Side-chain changes in a minibinder for an ArnR1-like winged helix-turn-helix protein

The target was an ArnR1-like winged helix-turn-helix domain-containing protein from a Hadesarchaea archaeon, and the sequence used may represent only one domain of it.

Target sequence: MAVRDVIRWLGESEHAKKVFEEIGKGRIGAMELGKSLGMKWWLLRHILEELKEEGLVTEEEDGYVLTQKGEEVREILGSLEKVKEV

Starting binder, 93 residues: SDAERARRLLEQTKAALAAGDALKTDRKAAKLSLVLIKVLKKYPQLLGDVDAVLSVMDDFMPKVTDGDPGMFDAADRVEKQLNRFLRAFARAQ

The two are predicted to dock like this:
């Protein structure tokens, strides 16, 4: 459950990273996520459950949003992506 | 039981679909898929049966999202495949 392990998981799972990043852009529902990402439905639902279990996202009335932990992880990922581009 | 929960979730999915409630349809189908994964963890020999149900659910749910009239026929295929899974699950117990 450490942030380092979450970052490694997201770096190794392109689908999970895509879902996480899309939620990071703002509140979005599971159906909208599926259309935006072109992802198979059950795979998306499995990833959303994993993201929720890791405490990165929460489901509210009209969509998914990042938790505080999710925002912190998003900031770290963004910093790592900038270093990688050098 | 997991079998009773799966059947109840299927009926709730069908009821939400008939009511035109795509969001509720999606949420109930998602809970159904989680029950299938729970059963698979207990009974790994059911992998093929679980995969078959998830495959027809992958065909079904995009139709619900898009409002495709074919969603009703796809729902019938989900029910048919779930019934086959439930028979296999009963035999595995």
């Amino acid at each position: 459950m450490a942030v380092r392990d979450v970052i490694r998981w997201l770096g190794e799972s392109e689908h999970a990273k895509k879902v996480f990043e899309e939620i990071g852009k703002g509140r979005i529902g599971a159906m909208e996520l599926g259309k935006s990402l072109g992802m198979k439905w059950w795979l998306l639902r499995h990833i959303l459950e994993e993201l929720k279990e890791e405490g990165l996202v929460t489901e509210e009335e009209d969509g998914y949003v990042l938790t505080q932990k999710g925002e912190e992880v998003r900031e770290i990922l963004g910093s790592l992506e900038k270093v990688k581009e050098v | 039981s997991d079998a009773e929960r799966a059947r109840r979730l299927l009926e709730q999915t069908k009821a939400a679909l008939a009511a035109g409630d795509a969001l509720k349809t999606d949420r109930k189908a998602a809970k159904l898929s989680l029950v299938l994964i729970k059963v698979l963890k207990k009974y790994p020999q059911l992998l093929g049966d679980v995969d078959a149900v998830l495959s027809v659910m992958d065909d079904f749910m995009p139709k619900v999202t898009d409002g495709d009239p074919g969603m009703f026929d796809a729902a019938d295929r989900v029910e048919k495949q779930l019934n086959r899974f439930l028979r296999a699950f009963a035999r595995a117990q």

The target site centered on two adjacent helical tryptophans, Trp41 and Trp42, preceded by Lys40 in a loop. Around them lay Met31, Lys35, Arg45, His46 and Glu49 in helices, and an acidic strand and loop running from Glu59 to Asp62. The binder faced this surface with its second and third helices.

All structures and outcomes here were computed by structure prediction, not measured in a laboratory. Each round made one or more changes to the binder and compared the result with the working design, the best obtained up to that point.

Round 1. With D58W/T65M, predicted binding deteriorated. In the binder's third helix, Asp58 had packed against target Lys40 and Trp42 and hydrogen-bonded to the backbone of both tryptophans, while Thr65 had rested on target Met31. The variant could not be placed reliably. A bulky indole cannot reproduce a carboxylate's hydrogen bonds, which may explain the loss, although Met65 could also have contributed.

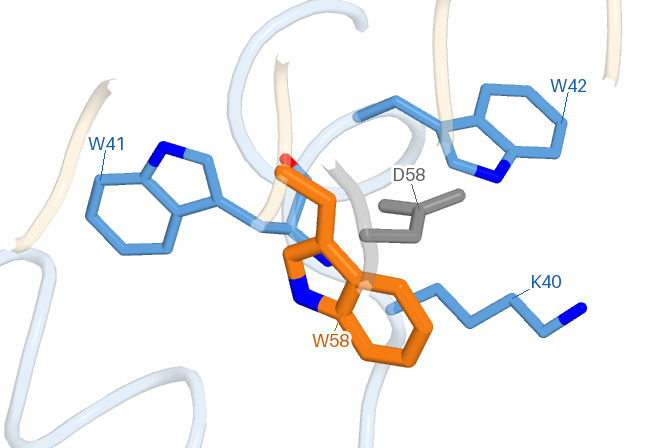
Close-up of D58W near target Lys40, Trp41 and Trp42, with the old side chain gray, the new one orange and target residues blue. Throughout, dashed lines are the polar contacts of just the one model drawn; the text goes by what most predictions agree on, which may be fewer bonds.

Round 2. With A22L/L34A/D58P installed, the design was predicted to be an inferior binder, and no dependable complex emerged. In the second helix, Ala22 had grazed target Met31 and Leu34 had packed on target Glu49. Alanine offers less packing surface than leucine, and proline at 58 both removes the hydrogen-bonding group and strains a helix. Their separate effects were unresolved.

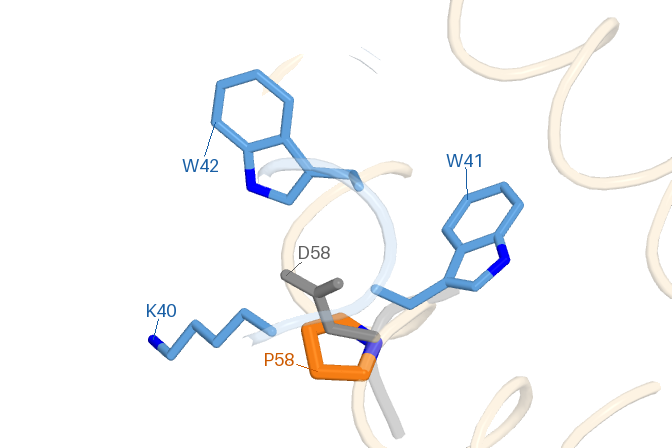
D58P, overlaid on the earlier pose, with target Lys40, Trp41 and Trp42.

Round 3. L10F was probably a neutral change for predicted binding. Neither leucine nor phenylalanine at this first-helix position made steady contact with the target. Binder Ile37 gained packing against target His46, without evident benefit, and the change was not kept.

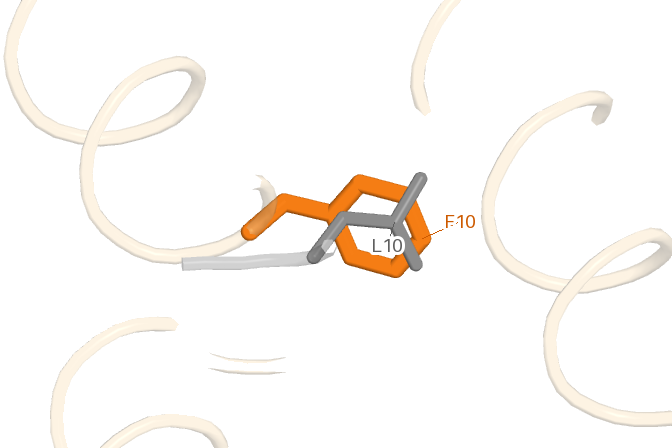
L10F, with no target residue near enough to be drawn.

Round 4. Against the target, the L34M/D58E form was predicted to perform worse than the working design. No reliable pose survived to show what replaced the contacts of Leu34 with target Glu49, or of Asp58 with the target tryptophans. Both changes were conservative, but each lengthened a side chain, suggesting that reach mattered at one position or both.

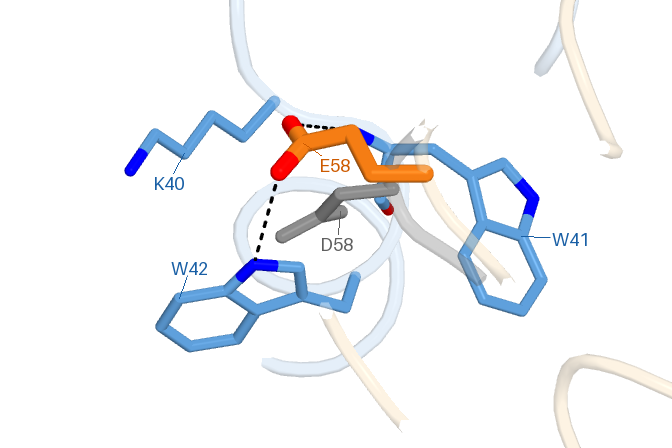
D58E beside target Lys40, Trp41 and Trp42.

Round 5. When D26I/M61F was modeled, the complex was destabilized and its arrangement became uncertain. Asp26, in the second helix, had packed on target Met31, hydrogen-bonded to Trp41 and formed a salt bridge with Arg45. Isoleucine can make neither polar interaction. In the third helix, Met61 had lain against target Trp41, where a rigid ring might fit less easily. Either change could have been responsible.

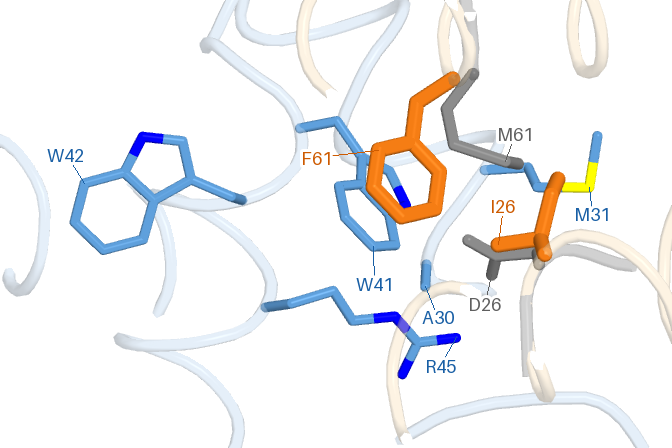
D26I/M61F, overlaid on the earlier pose, with target Met31, Trp41, Trp42 and Arg45.

Round 6. For R27G/M61F/T65F, predicted binding weakened, leaving no trustworthy pose. Arg27, in the second helix, had formed a salt bridge with target Glu59 and a hydrogen bond to the Glu61 backbone. Glycine removed the side chain behind both, while the two phenylalanines added bulk where the binder had met target Trp41 and Met31. Lost charge pairing and crowding were both plausible causes.

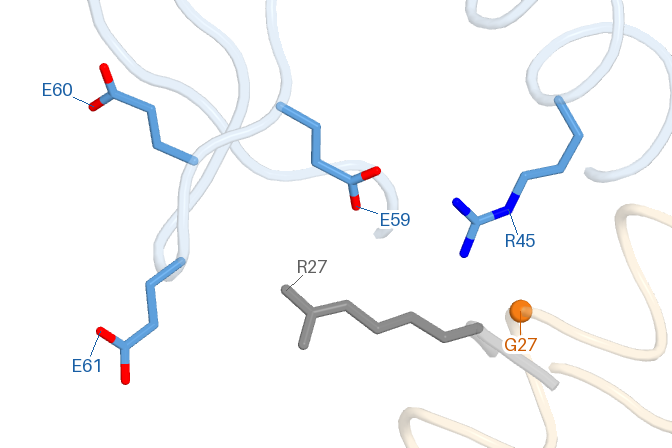
R27G with target Arg45, Glu59, Glu60 and Glu61.

Round 7. L23S/M57F yielded a binder predicted to be equivalent, and it was not retained. Ser23 brushed target Met31 as leucine had, and Phe57 took over the methionine's packing on target Trp41, so this third-helix position accepted a ring. Binder Ile37 gained contact with target Trp42, while Asp58 lost its packing there and Arg27 lost its salt bridge to target Glu59. The gains and losses may have offset one another.

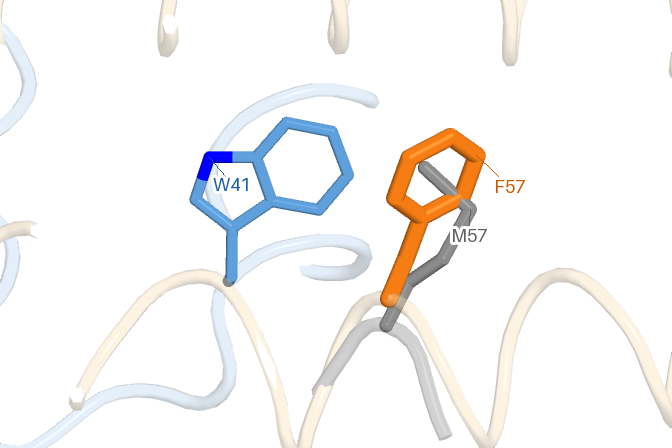
M57F beside target Trp41.

Round 8. L23I/R27Y/L54R probably made a worse binder, with no convincing modeled complex. Leu23 had been marginal to the interface, but tyrosine removed the charge that Arg27 had presented to target Glu59. Arginine at 54, in the third helix, put a charge where leucine had covered target Trp42. These two changes seemed the likelier causes.

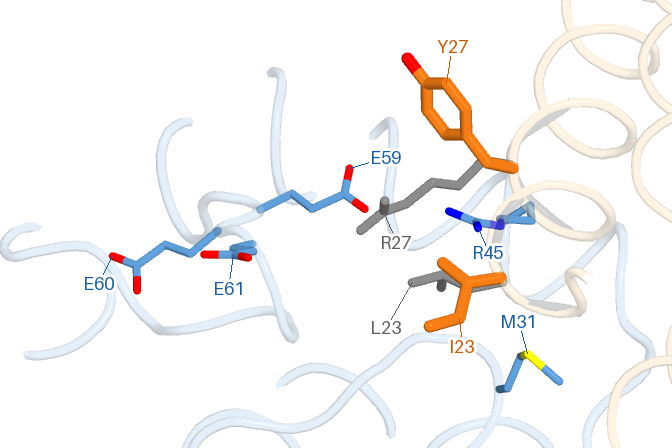
R27Y and L23I, overlaid on the earlier pose, with target Met31, Arg45 and Glu59 to Glu61.

Round 9. The R27W form fell below the working design in predicted binding. This change alone was enough to leave the pose undetermined. A rigid, neutral indole was presumably a poor substitute for a flexible cation that had reached both the Glu59 carboxylate and the Glu61 backbone of the target.

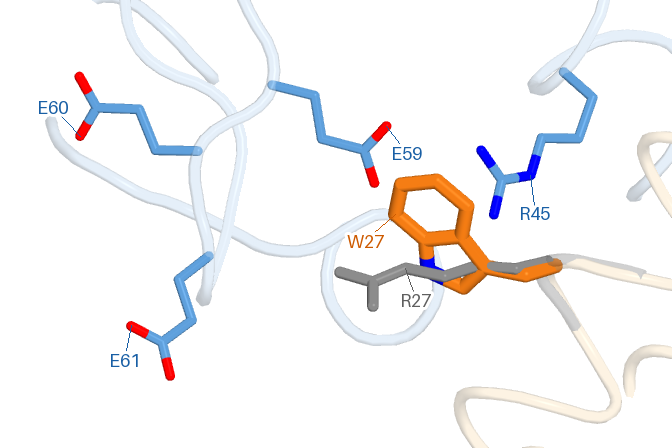
R27W, overlaid on the earlier pose, with target Arg45 and Glu59 to Glu61.

Round 10. Modeling D26I/A30Q gave a less stable complex with no well-defined geometry. Isoleucine again removed the polar groups that Asp26 had offered to target Trp41 and Arg45. Binder Ala30, one turn along, had packed against the same two residues and may have had no room to grow into glutamine. Neither change was tested alone.

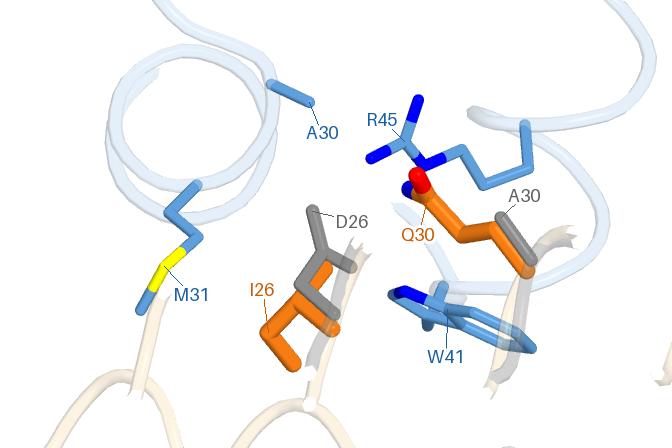
D26I/A30Q, overlaid on the earlier pose, with target Ala30, Met31, Trp41 and Arg45.

Round 11. Under A29R/D58Y, predicted binding declined and the binder had no reliable placement. Ala29, in the second helix, had sat against target Trp41, and Asp58 had bonded to that residue's backbone. Both replacements were much larger and may have crowded the tryptophan from two sides.

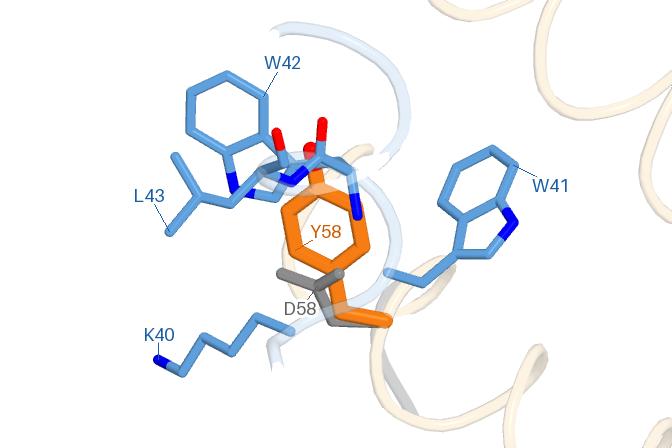
D58Y, overlaid on the earlier pose, with target Lys40, Trp41, Trp42 and Leu43.

Round 12. With D58E alone, the design was expected to be a poorer binder, again without a dependable pose. Glutamate preserved the charge and added only one methylene. The hydrogen bonds to the backbone of target Trp41 and Trp42 therefore seemed to require a short side chain, and this change could have accounted for round 4.

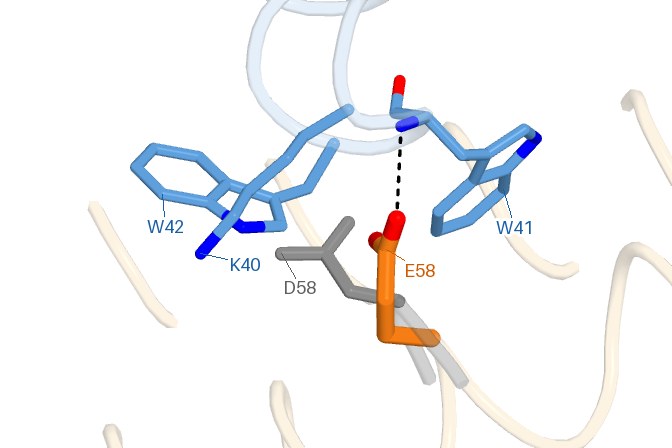
D58E as a single change, with target Lys40, Trp41 and Trp42.

Round 13. P62E probably made a better binder in the prediction, and it entered the working design. Neither residue touched the target steadily, and binder Ala30 lost its packing on target Trp41, so the contacts did not explain the gain. Removing a proline may have regularized the third helix, which carried Asp58 and Met61.

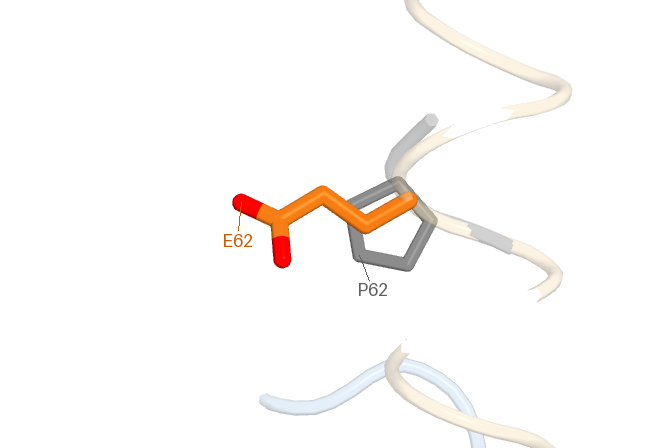
P62E, with no target residue near enough to be drawn.

Round 14. The A22Q/L23Y form was predicted to perform on a par with the working design and was set aside. Both larger second-helix side chains packed on target Met31, which their predecessors had only skimmed. Extra coverage at this edge of the site apparently added little.

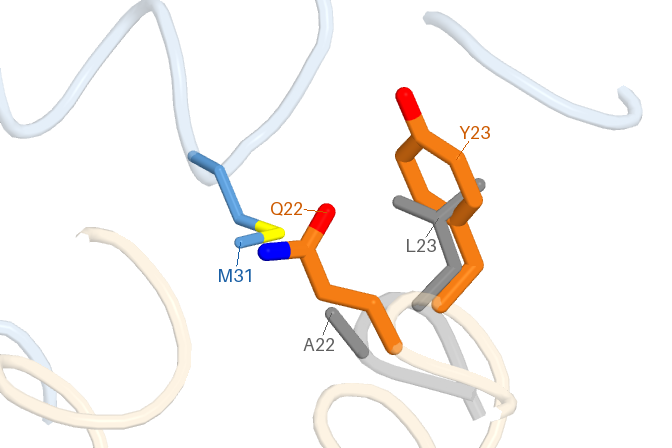
L23Y and A22Q beside target Met31.

Round 15. When L23P/R27M/L34M was modeled, the complex was destabilized. Met34 kept the packing on target Glu49, but Met27 gave up the salt bridge to Glu59 and only grazed Arg45. Pro23 lost the faint contact with target Met31. The missing charge and a proline within the second helix were the more likely liabilities.

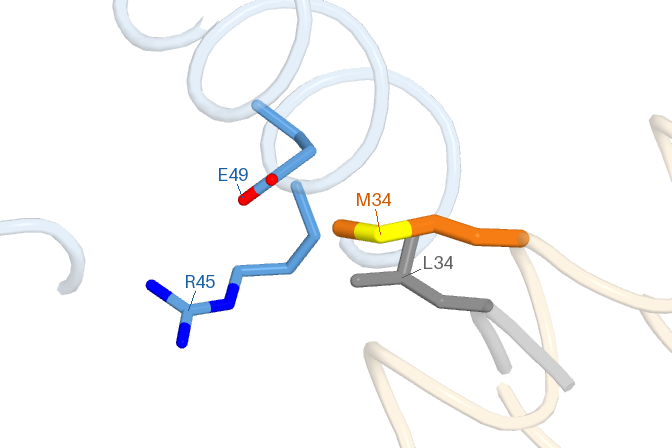
L34M with target Arg45 and Glu49.

Round 16. With S33G/D58N, predicted binding improved greatly, and both changes were carried forward. In the second helix, Ser33 had packed on target Trp41, whereas Gly33 lightly touched Trp42. Asp58 had packed on target Lys40 and Trp42 and bonded to the Trp41 backbone, whereas Asn58 bonded to the Trp42 backbone. Binder Leu34 and Ile37 also gained packing on Trp42. Glycine may have let the helix settle closer while asparagine preserved a short polar side chain, but neither could be credited alone.

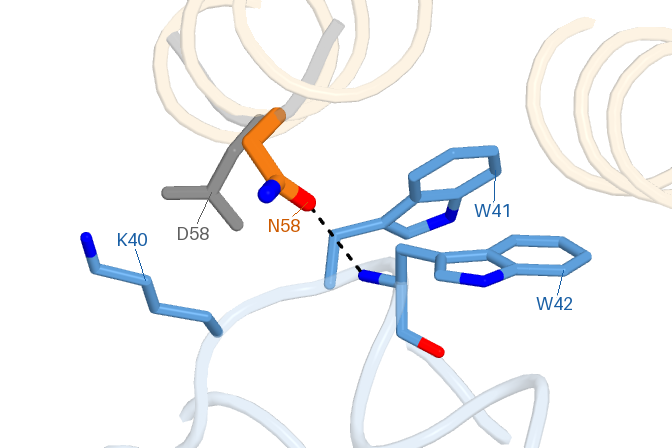
D58N with target Lys40, Trp41 and Trp42.

Round 17. L23F/R27F/M61R gave a binder predicted to be far inferior, with no credible pose. Phe23 replaced a residue that had hardly met the target. More importantly, it seemed, Phe27 could not reproduce the arginine's bonds to target Glu59 and Glu61, and Arg61 put a charge where methionine had packed on target Trp41.

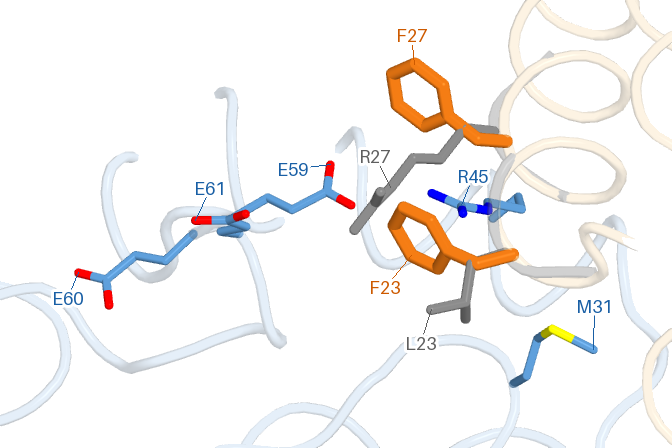
R27F and L23F, overlaid on the earlier pose, with target Met31, Arg45 and Glu59 to Glu61.

Round 18. R27K/D49S was probably neutral for predicted binding and was not adopted. Position 49, in the binder's third helix, made no steady target contact in either form. Lys27 only brushed target Arg45 and Glu59, losing the arginine's salt bridge and backbone hydrogen bond. Together with round 7, this suggested that a positive charge near the acidic strand mattered more than one particular bond.

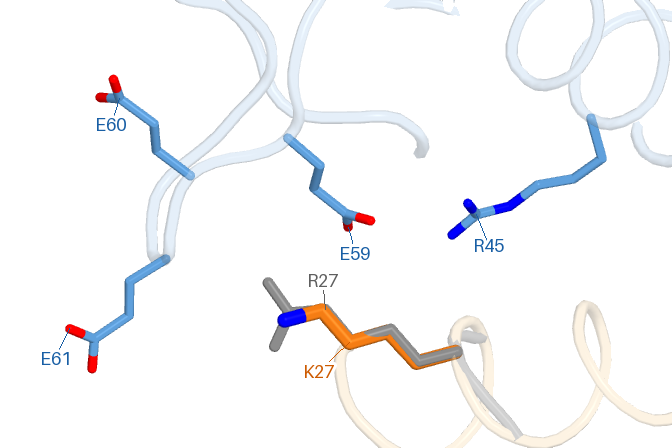
R27K with target Arg45 and Glu59 to Glu61.

Round 19. The R5E/L23I/I37K form was predicted to outperform the working design, and all three changes were kept. Position 5, in the first helix, remained out of steady contact, and Ile23 skimmed target Met31 as before. Lys37, in the second helix, exchanged isoleucine's packing on target Trp42 for a slight contact with His46. Binder Arg27 gained a hydrogen bond to the target Glu60 backbone, which may have helped, but the contacts singled out no one change.

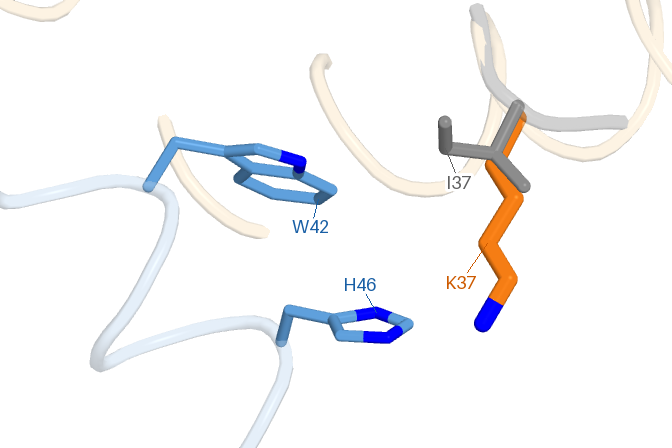
I37K with target Trp42 and His46.

The best design overall carried R5E/L23I/S33G/I37K/D58N/P62E. Its interface was modeled with confidence, and it was predicted to bind far better than the starting design.

Final binder: SDAEEARRLLEQTKAALAAGDAIKTDRKAAKLGLVLKKVLKKYPQLLGDVDAVLSVMNDFMEKVTDGDPGMFDAADRVEKQLNRFLRAFARAQ

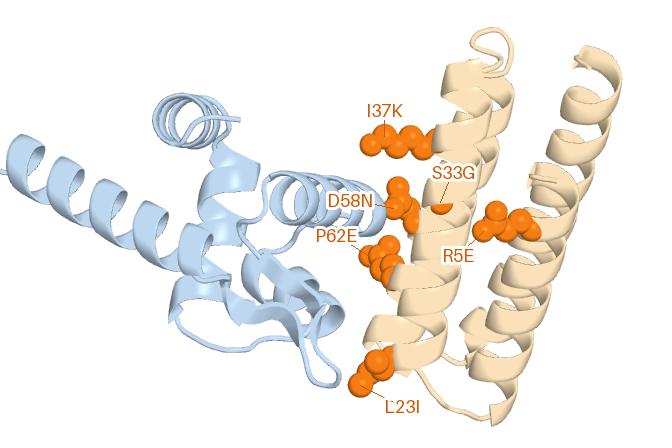
The whole final complex, with the target pale blue, the binder pale orange and side chains that differ from the start as orange spheres.

The predictions favored a binder fitted closely around the target's tryptophans, with nonpolar Ala29, Met57 and Met61 on Trp41 and Leu54 on Trp42. Binder position 57 also accepted phenylalanine. Position 58 called for a short polar side chain able to bond to the target backbone, and the largest gain paired asparagine there with glycine at 33.

Around this core, the predictions favored keeping binder Asp26 against target Trp41 and Arg45, and a cation at 27 facing target Glu59 to Glu61, where arginine made more bonds than lysine. Binder Ala30 on target Arg45, Leu34 on Glu49, Ala22 on Met31 and Thr65 on Lys35 completed the interface, and glutamate was preferred to proline at binder position 62.

The clearest things to avoid were glutamate at binder position 58 and tryptophan at 27, each unfavorable alone. On the weaker evidence of combined changes, the predictions also disfavored rings at 58, other uncharged residues at 27, isoleucine at 26, bulk at 29, 30, 61 or 65, arginine at 54 and new prolines in the contact helices.